# Designing an antibody against a YheU family protein

The target is a YheU family protein from a Gammaproteobacteria bacterium: MAEFVIVPYSKLSDCARKELIEEFITRDSCVWDGTLDEKREQILHALRTEQAVITFNTKSETADIRLTEQIKNFHNFNLSHD

The starting antibody Fv, numbered sequentially along each chain: VH: QVQLVQSGAEVKKPGSSVKVSCKASGGNLSYKVISWVRQAPGQGLEWMGWIIFIFGIPNYAQKFQGRVIITADESSNTAYMELNSLKSEDTAVYYCAKRLNENYDPDDYSNPIFLEIWGQGTMVTVSS VL: DIVLTQTPLSLPVSLGDQASISCRSSQSVDDSDGDNSLHWYLQKPGQSPKLLIYKISNRFSGVPDRFSGSGSGTDFTLKISRVEAEDLGVYFCSQDTPGSRLTFGAGTKLELK

Predicted complex (target, then binder):
């Protein structure tokens, strides 16, 4: 079972947002399609409209960008490990 | 290899605040989680909270909620822990610590999940 | 919170003795991936804690063969086959099970008789 926290996109600095998105769009596991610019635009739109959400796995110390629908079963997660 | 270097010892009066720094050298913290743990003299270890460094998003133990502020400054590769409204019971050595994860791979879930790298500790003494 | 109960709290030994330290958890420390989140640290006087054993039984780099960890469920043991002077100090178990906050045992002081 994964140990995720939800990372609120709106609270991230521009630097953190850019760093995450630029790294994510180069992953083999990135599910958005197209050129890097097309992926970036789609992901930014999805995050701003809350169609996607950033998750952080506290066990592996990895961040991911997931469709909001995919994480419905994680609504009891909080931003804290408590 | 990352090393964590903390700020020096502090003597504080009750009611004041302390801010302890934890600077990483030998590598960037990026997606690492930095934990803060304290140890009162002759006592065990007590987890205070953690921060996801790159995101600047902290998580606090309930006991410290409202008194502790954990922050990160990516440009200086430094995490901070500020404890407010100090009491004599807050006299302790404060540690920052992180897990060993030298090969950051977001697709590799076999990463270690234990605190392996500790700062040298910062003694904070609260006395009148 | 997962409570870790260490016994004994003080363990007087002679150099060359075997030593055995127990850690009992209030609930399982297994994560959903089958990994065990129980670890052992040694803290020598005036020093920060140092990792000895991670995930129940794995010796961290540079830790001598005389240290071994074992256990399952809620009962865990750290053993030292031949205590040396450099082994003296306080031993802590810890856990960071998913969905639980990081907790530590109260410590076991390994000291000379």
């Amino acid at each position: 079972m994964a140990e995720f926290v939800i990372v609120p996109y709106s609270k991230l600095s521009d630097c953190a947002r850019k760093e995450l998105i630029e790294e994510f769009i180069t992953r083999d596991s990135c599910v958005w399609d197209g050129t890097l610019d097309e992926k970036r635009e789609q992901i930014l739109h999805a995050l701003r409209t809350e169609q996607a959400v950033i998750t952080f796995n506290t066990k592996s110390e990895t961040a991911d960008i997931r469709l909001t629908e995919q994480i419905k079963n994680f609504h009891n997660f909080n931003l804290s490990h408590d | 290899q990352v090393q964590l270097v903390q700020s020096g010892a502090e003597v504080k009066k009750p009611g004041s605040s302390v801010k302890v720094s934890c600077k990483a050298s030998g590598g960037n913290l990026s997606y690492k989680v930095i934990s803060w743990v304290r140890q009162a003299p002759g006592q065990g270890l007590e987890w205070m909270g953690w921060i996801i460094f790159i995101f600047g998003i902290p998580n606090y133990a309930q006991k410290f909620q409202g008194r502790v502020i954990i922050t990160a400054d990516e440009s200086s590769n430094t995490a901070y822990m500020e404890l407010n409204s100090l009491k004599s019971e807050d006299t302790a050595v404060y540690y920052c610590a992180k897990r060993l994860n030298e090969n950051y791979d977001p697709d590799d879930y076999s990463n270690p999940i234990f605190l392996e790298i500790w700062g040298q500790g910062t003694m904070v003494t609260v006395s009148s | 919170d997962i409570v870790l109960t260490q016994t004994p709290l003080s363990l007087p030994v002679s150099l060359g003795d075997q030593a055995s330290i127990s850690c009992r958890s209030s609930q399982s420390v297994d994560d959903s991936d089958g990994d065990n989140s129980l670890h052992w640290y040694l803290q020598k006087p005036g020093q920060s804690p140092k990792l000895l054993i991670y995930k129940i039984s794995n010796r961290f780099s540079g830790v001598p063969d005389r240290f071994s960890g074992s256990g399952s469920g809620t009962d865990f043991t750290l053993k030292i086959s031949r205590v040396e002077a450099e082994d003296l100090g306080v031993y802590f178990c810890s856990q960071d099970t998913p969905g639980s906050r990081l907790t530590f045992g109260a410590g076991t002081k390994l000291e000379l008789k």

Every structure and effect described here comes from a prediction model, and no binding has been measured.

## Heavy-chain F55R and R99L

What happens when F55R puts a charge into CDR-H2 and R99L takes one from CDR-H3?

Prediction: The mutant is far less likely to bind, by the model, and has no reliable pose. In the parent sequence, which stays, Phe55 rests against target Val7, Leu12, Leu20 and Ala63, while Arg99 hydrogen-bonds to the backbone of target Thr58 and Lys59. Arginine probably suits that hydrophobic patch poorly, and leucine's side chain cannot hydrogen-bond.

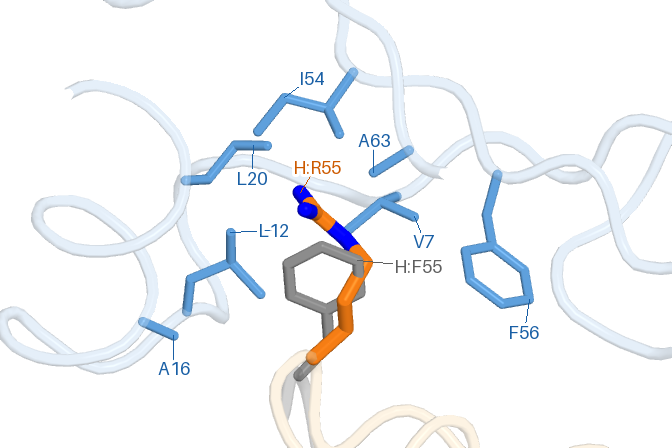
Heavy-chain F55R overlaid on the parent pose near target Val7, Leu12, Leu20 and Ala63, with the old side chain gray, the new one orange and the target blue. In every panel, a dashed line is a polar contact in that particular model; the description keeps to bonds found in a majority of the models.

## Heavy-chain N101G, Y104W and D105S

How does CDR-H3 respond to these changes in size and charge?

Prediction: Predicted affinity is essentially unchanged, so the parent stays. The pose shifts, Tyr104's contact with target Thr62 goes, and none of the new residues holds the target steadily. A new salt bridge from heavy-chain Lys32 to target Glu61 may compensate.

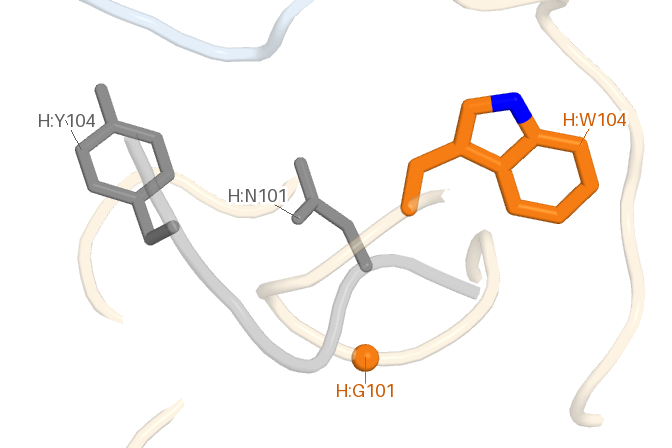
Heavy-chain Y104W and N101G, with the old binder overlaid on the new pose.

## Heavy-chain R99K and light-chain G99F

What follows from a shorter cation in CDR-H3 and an aromatic ring in CDR-L3?

Prediction: The mutant outperforms in silico and becomes the parent sequence. Lys99 loses arginine's bond to target Thr58 but still holds the Lys59 backbone and lies against Glu61. Phe99 reaches target Asn78, where glycine had no lasting contact, and heavy-chain Lys32 pairs with target Glu61. Either substitution could be responsible.

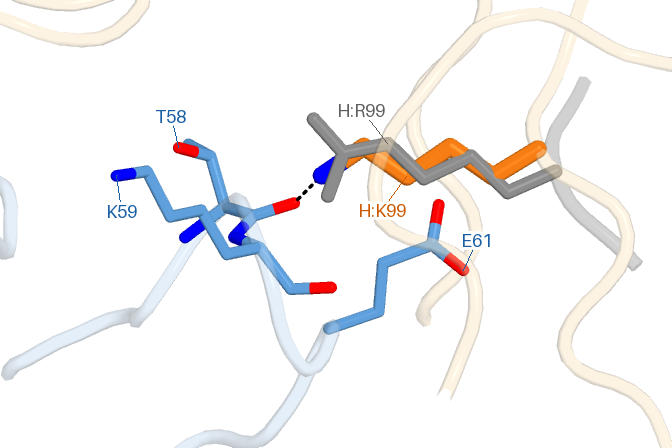
Heavy-chain R99K beside target Thr58, Lys59 and Glu61.

## Heavy-chain K32Y and I57W

How do large aromatics fare in CDR-H1 and CDR-H2?

Prediction: Predicted affinity decreases sharply, and no dependable pose emerges. Tyrosine cannot reproduce Lys32's salt bridge to target Glu61, and tryptophan may be too bulky where Ile57 meets target Pro8. Neither is kept.

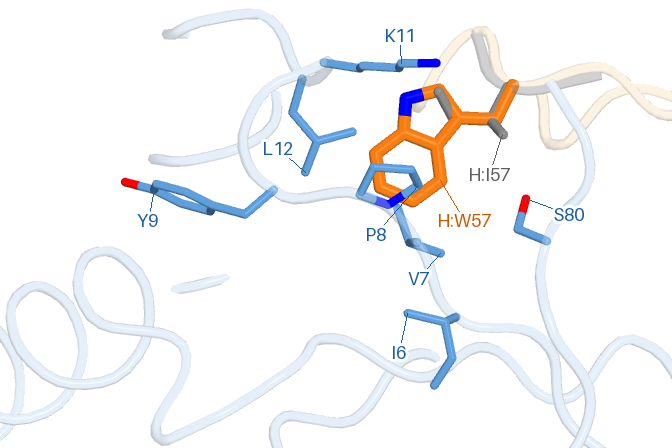
Heavy-chain I57W overlaid on the parent pose near target Val7, Pro8 and Leu12.

## Heavy-chain S110N and P112A

What if CDR-H3 gains an amide and gives up a proline?

Prediction: By the model, this mutant is more likely to bind, and both substitutions carry forward. Ser110 had no stable contact, but in a shifted pose Asn110 lies against target Ser60, with a hydrogen bond between their backbones. Ala112, like proline, only grazes target Lys59. Removing the ring may let the loop settle differently.

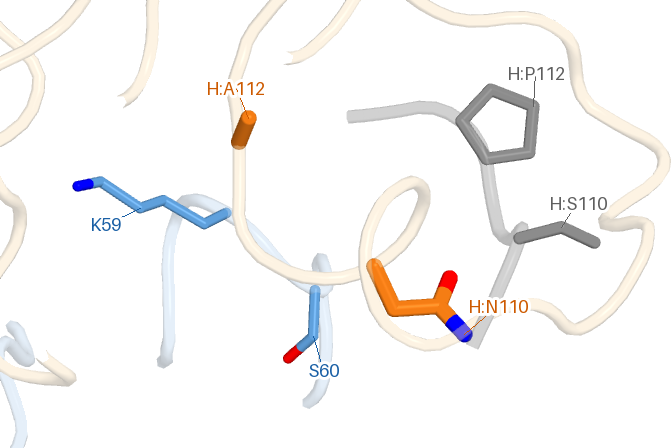
Heavy-chain S110N and P112A near target Lys59 and Ser60, with the old binder overlaid on the new pose.

## Light-chain S32A and F99Y

Does it matter if CDR-L1 loses a hydroxyl and CDR-L3 gains one?

Prediction: The mutant underperforms in silico and is dropped. Ala32 loses serine's hydrogen bond to the target Met1 backbone. Phe99 by now contacts target Glu3, His75 and Phe77, whereas Tyr99 merely brushes Met1 as the pose moves. The extra hydroxyl may fit that site poorly.

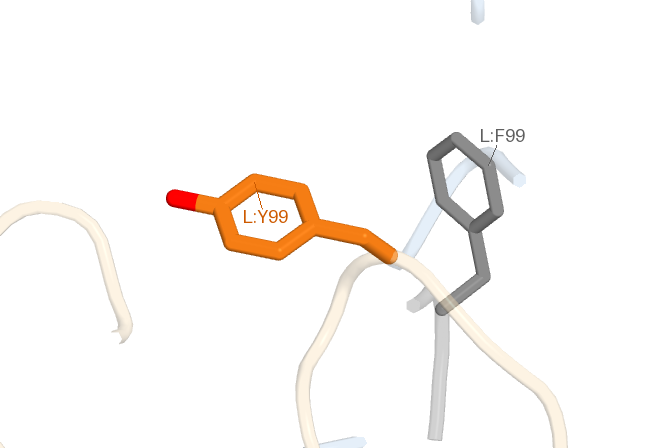
Light-chain F99Y, with the old binder overlaid on the new pose.

## Heavy-chain N59T and N111E

What comes of replacing an asparagine in each of CDR-H2 and CDR-H3?

Prediction: Predicted affinity decreases, so the parent stands. Asn59 and Asn111 only skim target Phe77 and Lys59, respectively, and their replacements hold nothing. The pose shifts, with gains and losses elsewhere, so the contacts offer no clear cause.

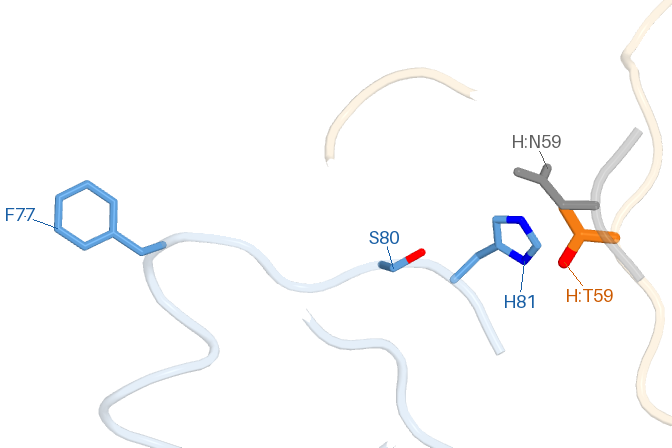
Heavy-chain N59T near target Phe77, Ser80 and His81.

## Heavy-chain G56T and A112M

What do larger side chains do at these small CDR-H2 and CDR-H3 positions?

Prediction: The model rates the mutant less likely to bind, and it is set aside. Neither new residue engages the target, so the effect is probably indirect: heavy-chain Tyr31 and Phe55 leave target Phe56, and Lys32 loses its salt bridge to target Glu61.

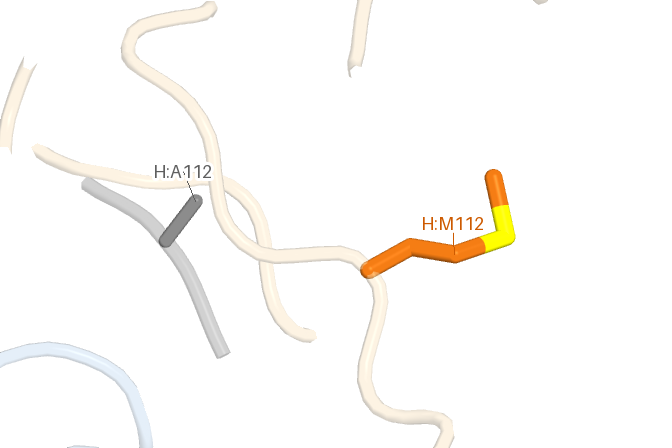
Heavy-chain A112M, with the old binder overlaid on the new pose.

## Heavy-chain E116G and light-chain T97S and P98R

What happens when the two CDR3 loops become more positive?

Prediction: Predicted affinity increases, making this the new parent sequence. Direct contacts explain little: heavy-chain position 116 stays clear of the target, and light-chain Ser97 and Arg98 only graze target Glu3. Elsewhere, heavy-chain Lys99 bonds to the target Thr58 backbone. Altered charge or loop flexibility could contribute.

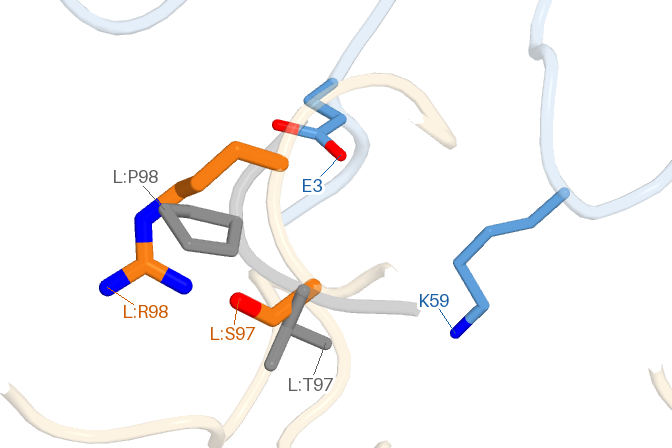
Light-chain T97S and P98R near target Glu3 and Lys59.

## Heavy-chain Y31P and light-chain D31N and S97P

How does the antibody take prolines in CDR-H1 and CDR-L3, plus an amide in CDR-L1?

Prediction: The mutant underperforms badly in silico, yields no trustworthy pose and is discarded. It gives up the Tyr31 ring, which lies against target Leu20, Phe56 and Ala63, and Asp31's salt bridge to target Lys59. The prolines may also distort their loops.

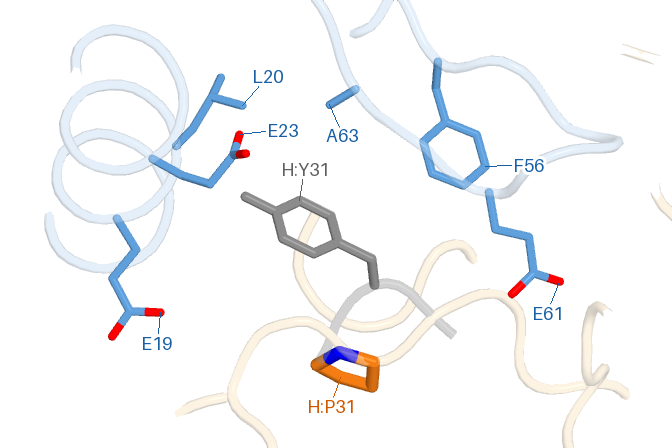
Heavy-chain Y31P near target Leu20, Phe56 and Ala63.

## Light-chain D31S and S32N

What changes with two neutral polar substitutions in CDR-L1?

Prediction: The mutant is about as likely to bind, by the model, and the parent is retained. Ser31 swaps the salt bridge to target Lys59 for a hydrogen bond, while Asn32 bonds to target Glu3 and His75 rather than the Met1 and Glu3 backbone. An acid at position 31 therefore seems dispensable.

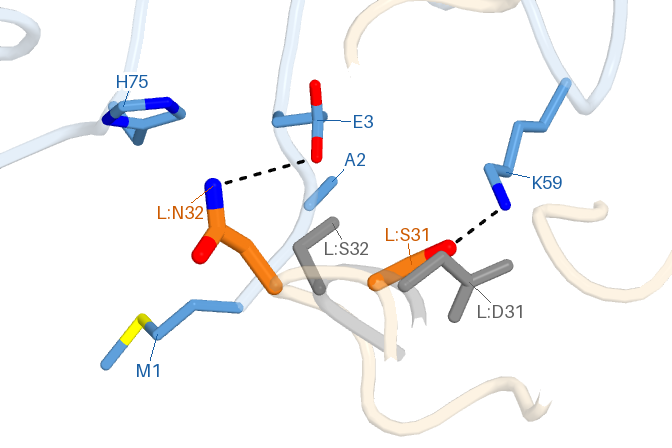
Light-chain S32N and D31S near target Met1, Glu3, Lys59 and His75.

## Heavy-chain I57L and light-chain D31R

What about a change of branching in CDR-H2 with a charge reversal in CDR-L1?

Prediction: In silico, the mutant outperforms the parent and replaces it. Leu57 keeps target Pro8 and trades Leu12 for Leu79. Arg31 forms a salt bridge with target Glu3, though it sits near the like-charged Lys59, which light-chain Asp33 and Asp35 may help offset. The two substitutions' contributions cannot be separated.

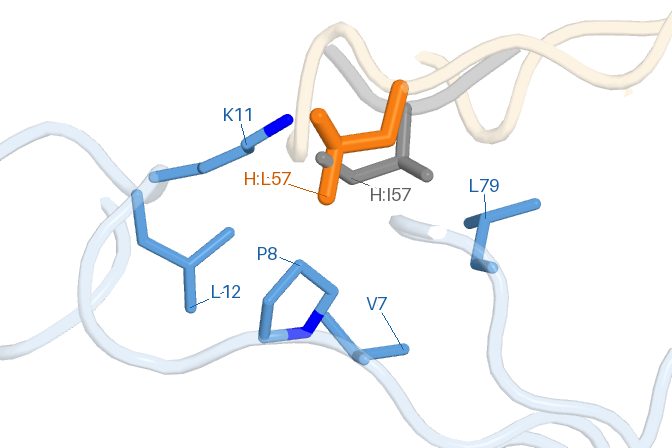
Heavy-chain I57L near target Pro8, Leu12 and Leu79.

## Heavy-chain V33D and I54V and light-chain R31K

What does an acid in CDR-H1 do alongside two conservative substitutions?

Prediction: There is a large decrease in predicted affinity, with no credible pose, and the parent stays. Val33 sits against target Phe56 and Glu61, so aspartate would plausibly face both desolvation and repulsion. Shortening Ile54, beside target Glu19, or Arg31, paired with target Glu3, may also cost something.

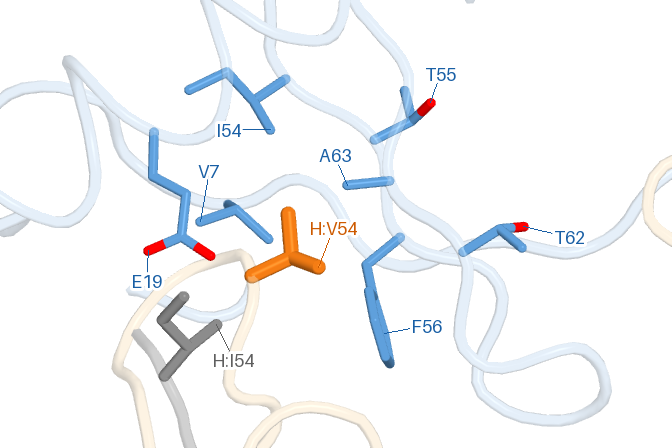
Heavy-chain I54V overlaid on the parent pose near target Val7, Glu19 and Phe56.

## Light-chain S32Y and D33N

How does CDR-L1 fare with an added ring and one less charge?

Prediction: Binding is less likely by the model, so neither substitution is kept. Ser32 and Asp33 both hydrogen-bond to the target Met1 backbone, and Asp33 pairs with target Lys59. Tyr32 and Asn33 retain only a faint touch on Met1 between them, probably loosening the loop's hold.

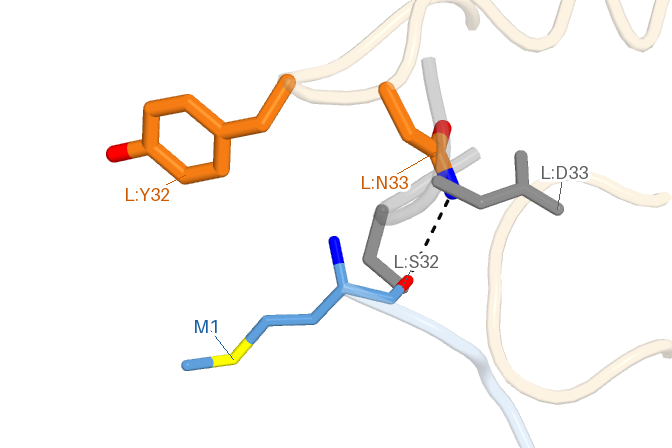
Light-chain S32Y and D33N near target Met1, with the old binder overlaid on the new pose.

## Heavy-chain L57T and light-chain R31E

What results from a small polar residue in CDR-H2 and an acid in CDR-L1?

Prediction: The mutant falls far behind the parent in silico and is dropped. Thr57 only skims target Val7 and Pro8, and heavy-chain positions 50, 57 and 59 all lose target Leu79. Glu31 gives up arginine's bridge to target Glu3. Since aspartate served here earlier, negative charge alone is an unlikely explanation.

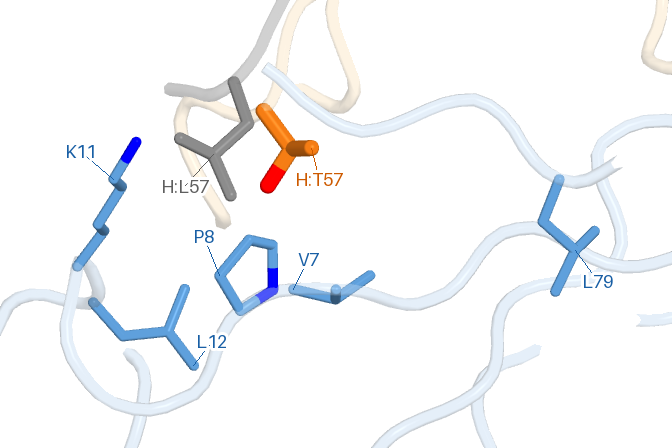
Heavy-chain L57T near target Val7, Pro8 and Leu79.

## Heavy-chain V33N and light-chain F99A

What happens with an amide in CDR-H1 and a methyl group in CDR-L3?

Prediction: Predicted affinity decreases steeply, leaving the parent in place. Both positions keep their backbone hydrogen bonds, but Asn33 loses valine's packing against target Phe56 and Glu61. Phe99 nestles among target Glu3, Phe4, Val5, His75, Asn76 and Phe77, while Ala99 packs against Phe77 alone. Backbone bonds apparently cannot replace side-chain packing.

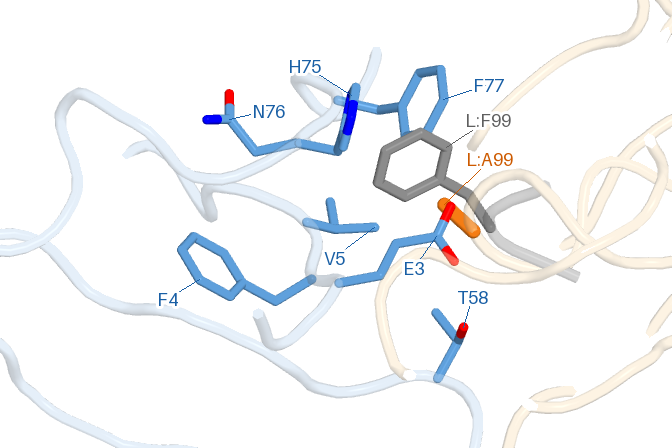
Light-chain F99A near target Glu3, Phe4, Val5, His75 and Phe77.

## Light-chain S32V and D33W

How do two hydrophobic residues behave in CDR-L1?

Prediction: This mutant underperforms in silico and is not retained. Both positions let go of target Met1, and Asp33's bridge to target Lys59 disappears, although light-chain Asp96 forms another. This site seems to prefer small polar residues.

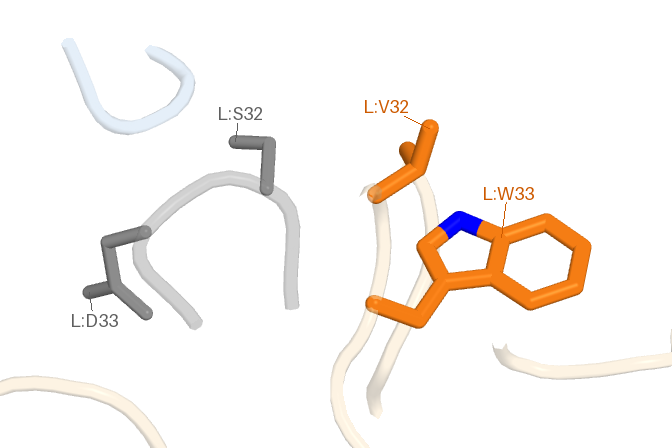
Light-chain D33W and S32V, with the old binder overlaid on the new pose.

## Heavy-chain L57I and light-chain F99L

Are similar hydrophobic residues interchangeable in CDR-H2 and CDR-L3?

Prediction: The mutant is less likely to bind, by the model, so the parent stands. Ile57 meets target Val7 instead of Pro8 and Leu79. Leu99 keeps only target Glu3 and Phe4, losing Val5, the His75 to Phe77 strand and its backbone hydrogen bond. Shape seems to matter as well as hydrophobicity.

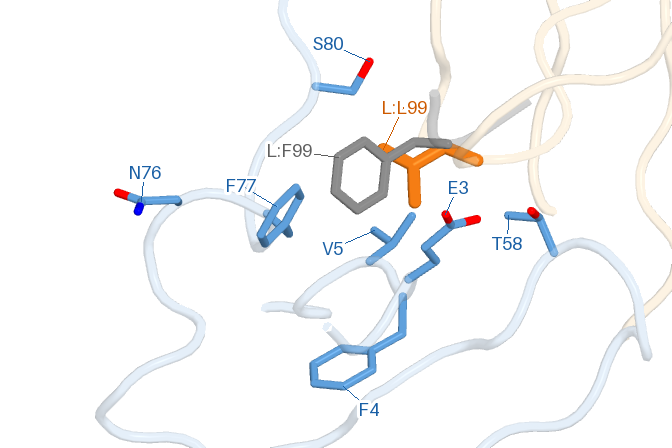
Light-chain F99L near target Glu3, Phe4, Val5 and Phe77.

## What does this target want from a binder?

The best design carries heavy-chain I57L, R99K, S110N, P112A and E116G, and light-chain D31R, T97S, P98R and G99F. It far outperforms the start in silico, with a confidently modelled interface.

Its sequence is: VH: QVQLVQSGAEVKKPGSSVKVSCKASGGNLSYKVISWVRQAPGQGLEWMGWIIFIFGLPNYAQKFQGRVIITADESSNTAYMELNSLKSEDTAVYYCAKKLNENYDPDDYNNAIFLGIWGQGTMVTVSS VL: DIVLTQTPLSLPVSLGDQASISCRSSQSVDRSDGDNSLHWYLQKPGQSPKLLIYKISNRFSGVPDRFSGSGSGTDFTLKISRVEAEDLGVYFCSQDSRFSRLTFGAGTKLELK

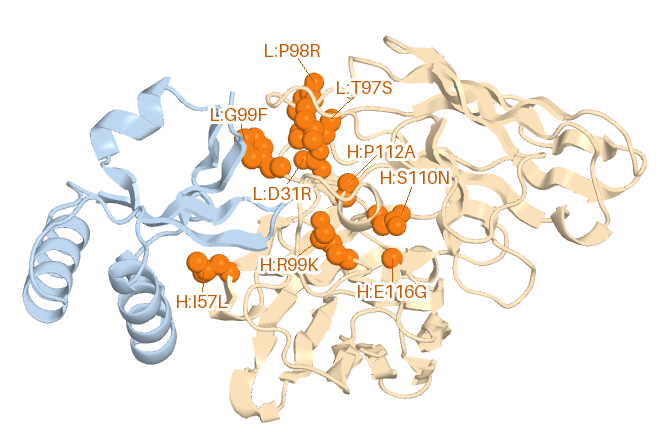
The final complex, with the target pale blue, the binder pale orange and side chains that differ from the start as orange spheres.

Although the substitutions always come in groups, the predictions favor a consistent pattern. Hydrophobic packing calls for heavy-chain Tyr31 and Val33 against target Phe56, heavy-chain Phe55 against target Val7, Leu12 and Ala63, and heavy-chain Leu57 between target Pro8 and Leu79. Light-chain position 99 is best served by phenylalanine, spanning the target's Glu3 to Val5 and His75 to Phe77 strands.

The favored polar contacts use lysines at heavy-chain 32 and 99, near target Glu61 and the Lys59 backbone. In the light chain, Arg31 pairs with target Glu3, Asp33 and Asp35 pair with target Lys59, and a small polar residue at 32 holds the target's N-terminus.

The predictions argue against charged or polar residues at heavy-chain 33, 55 and 57, tryptophan at heavy-chain 57, proline at heavy-chain 31, hydrophobic residues at light-chain 32 and 33, and exchanging light-chain Phe99 for tyrosine, leucine or alanine.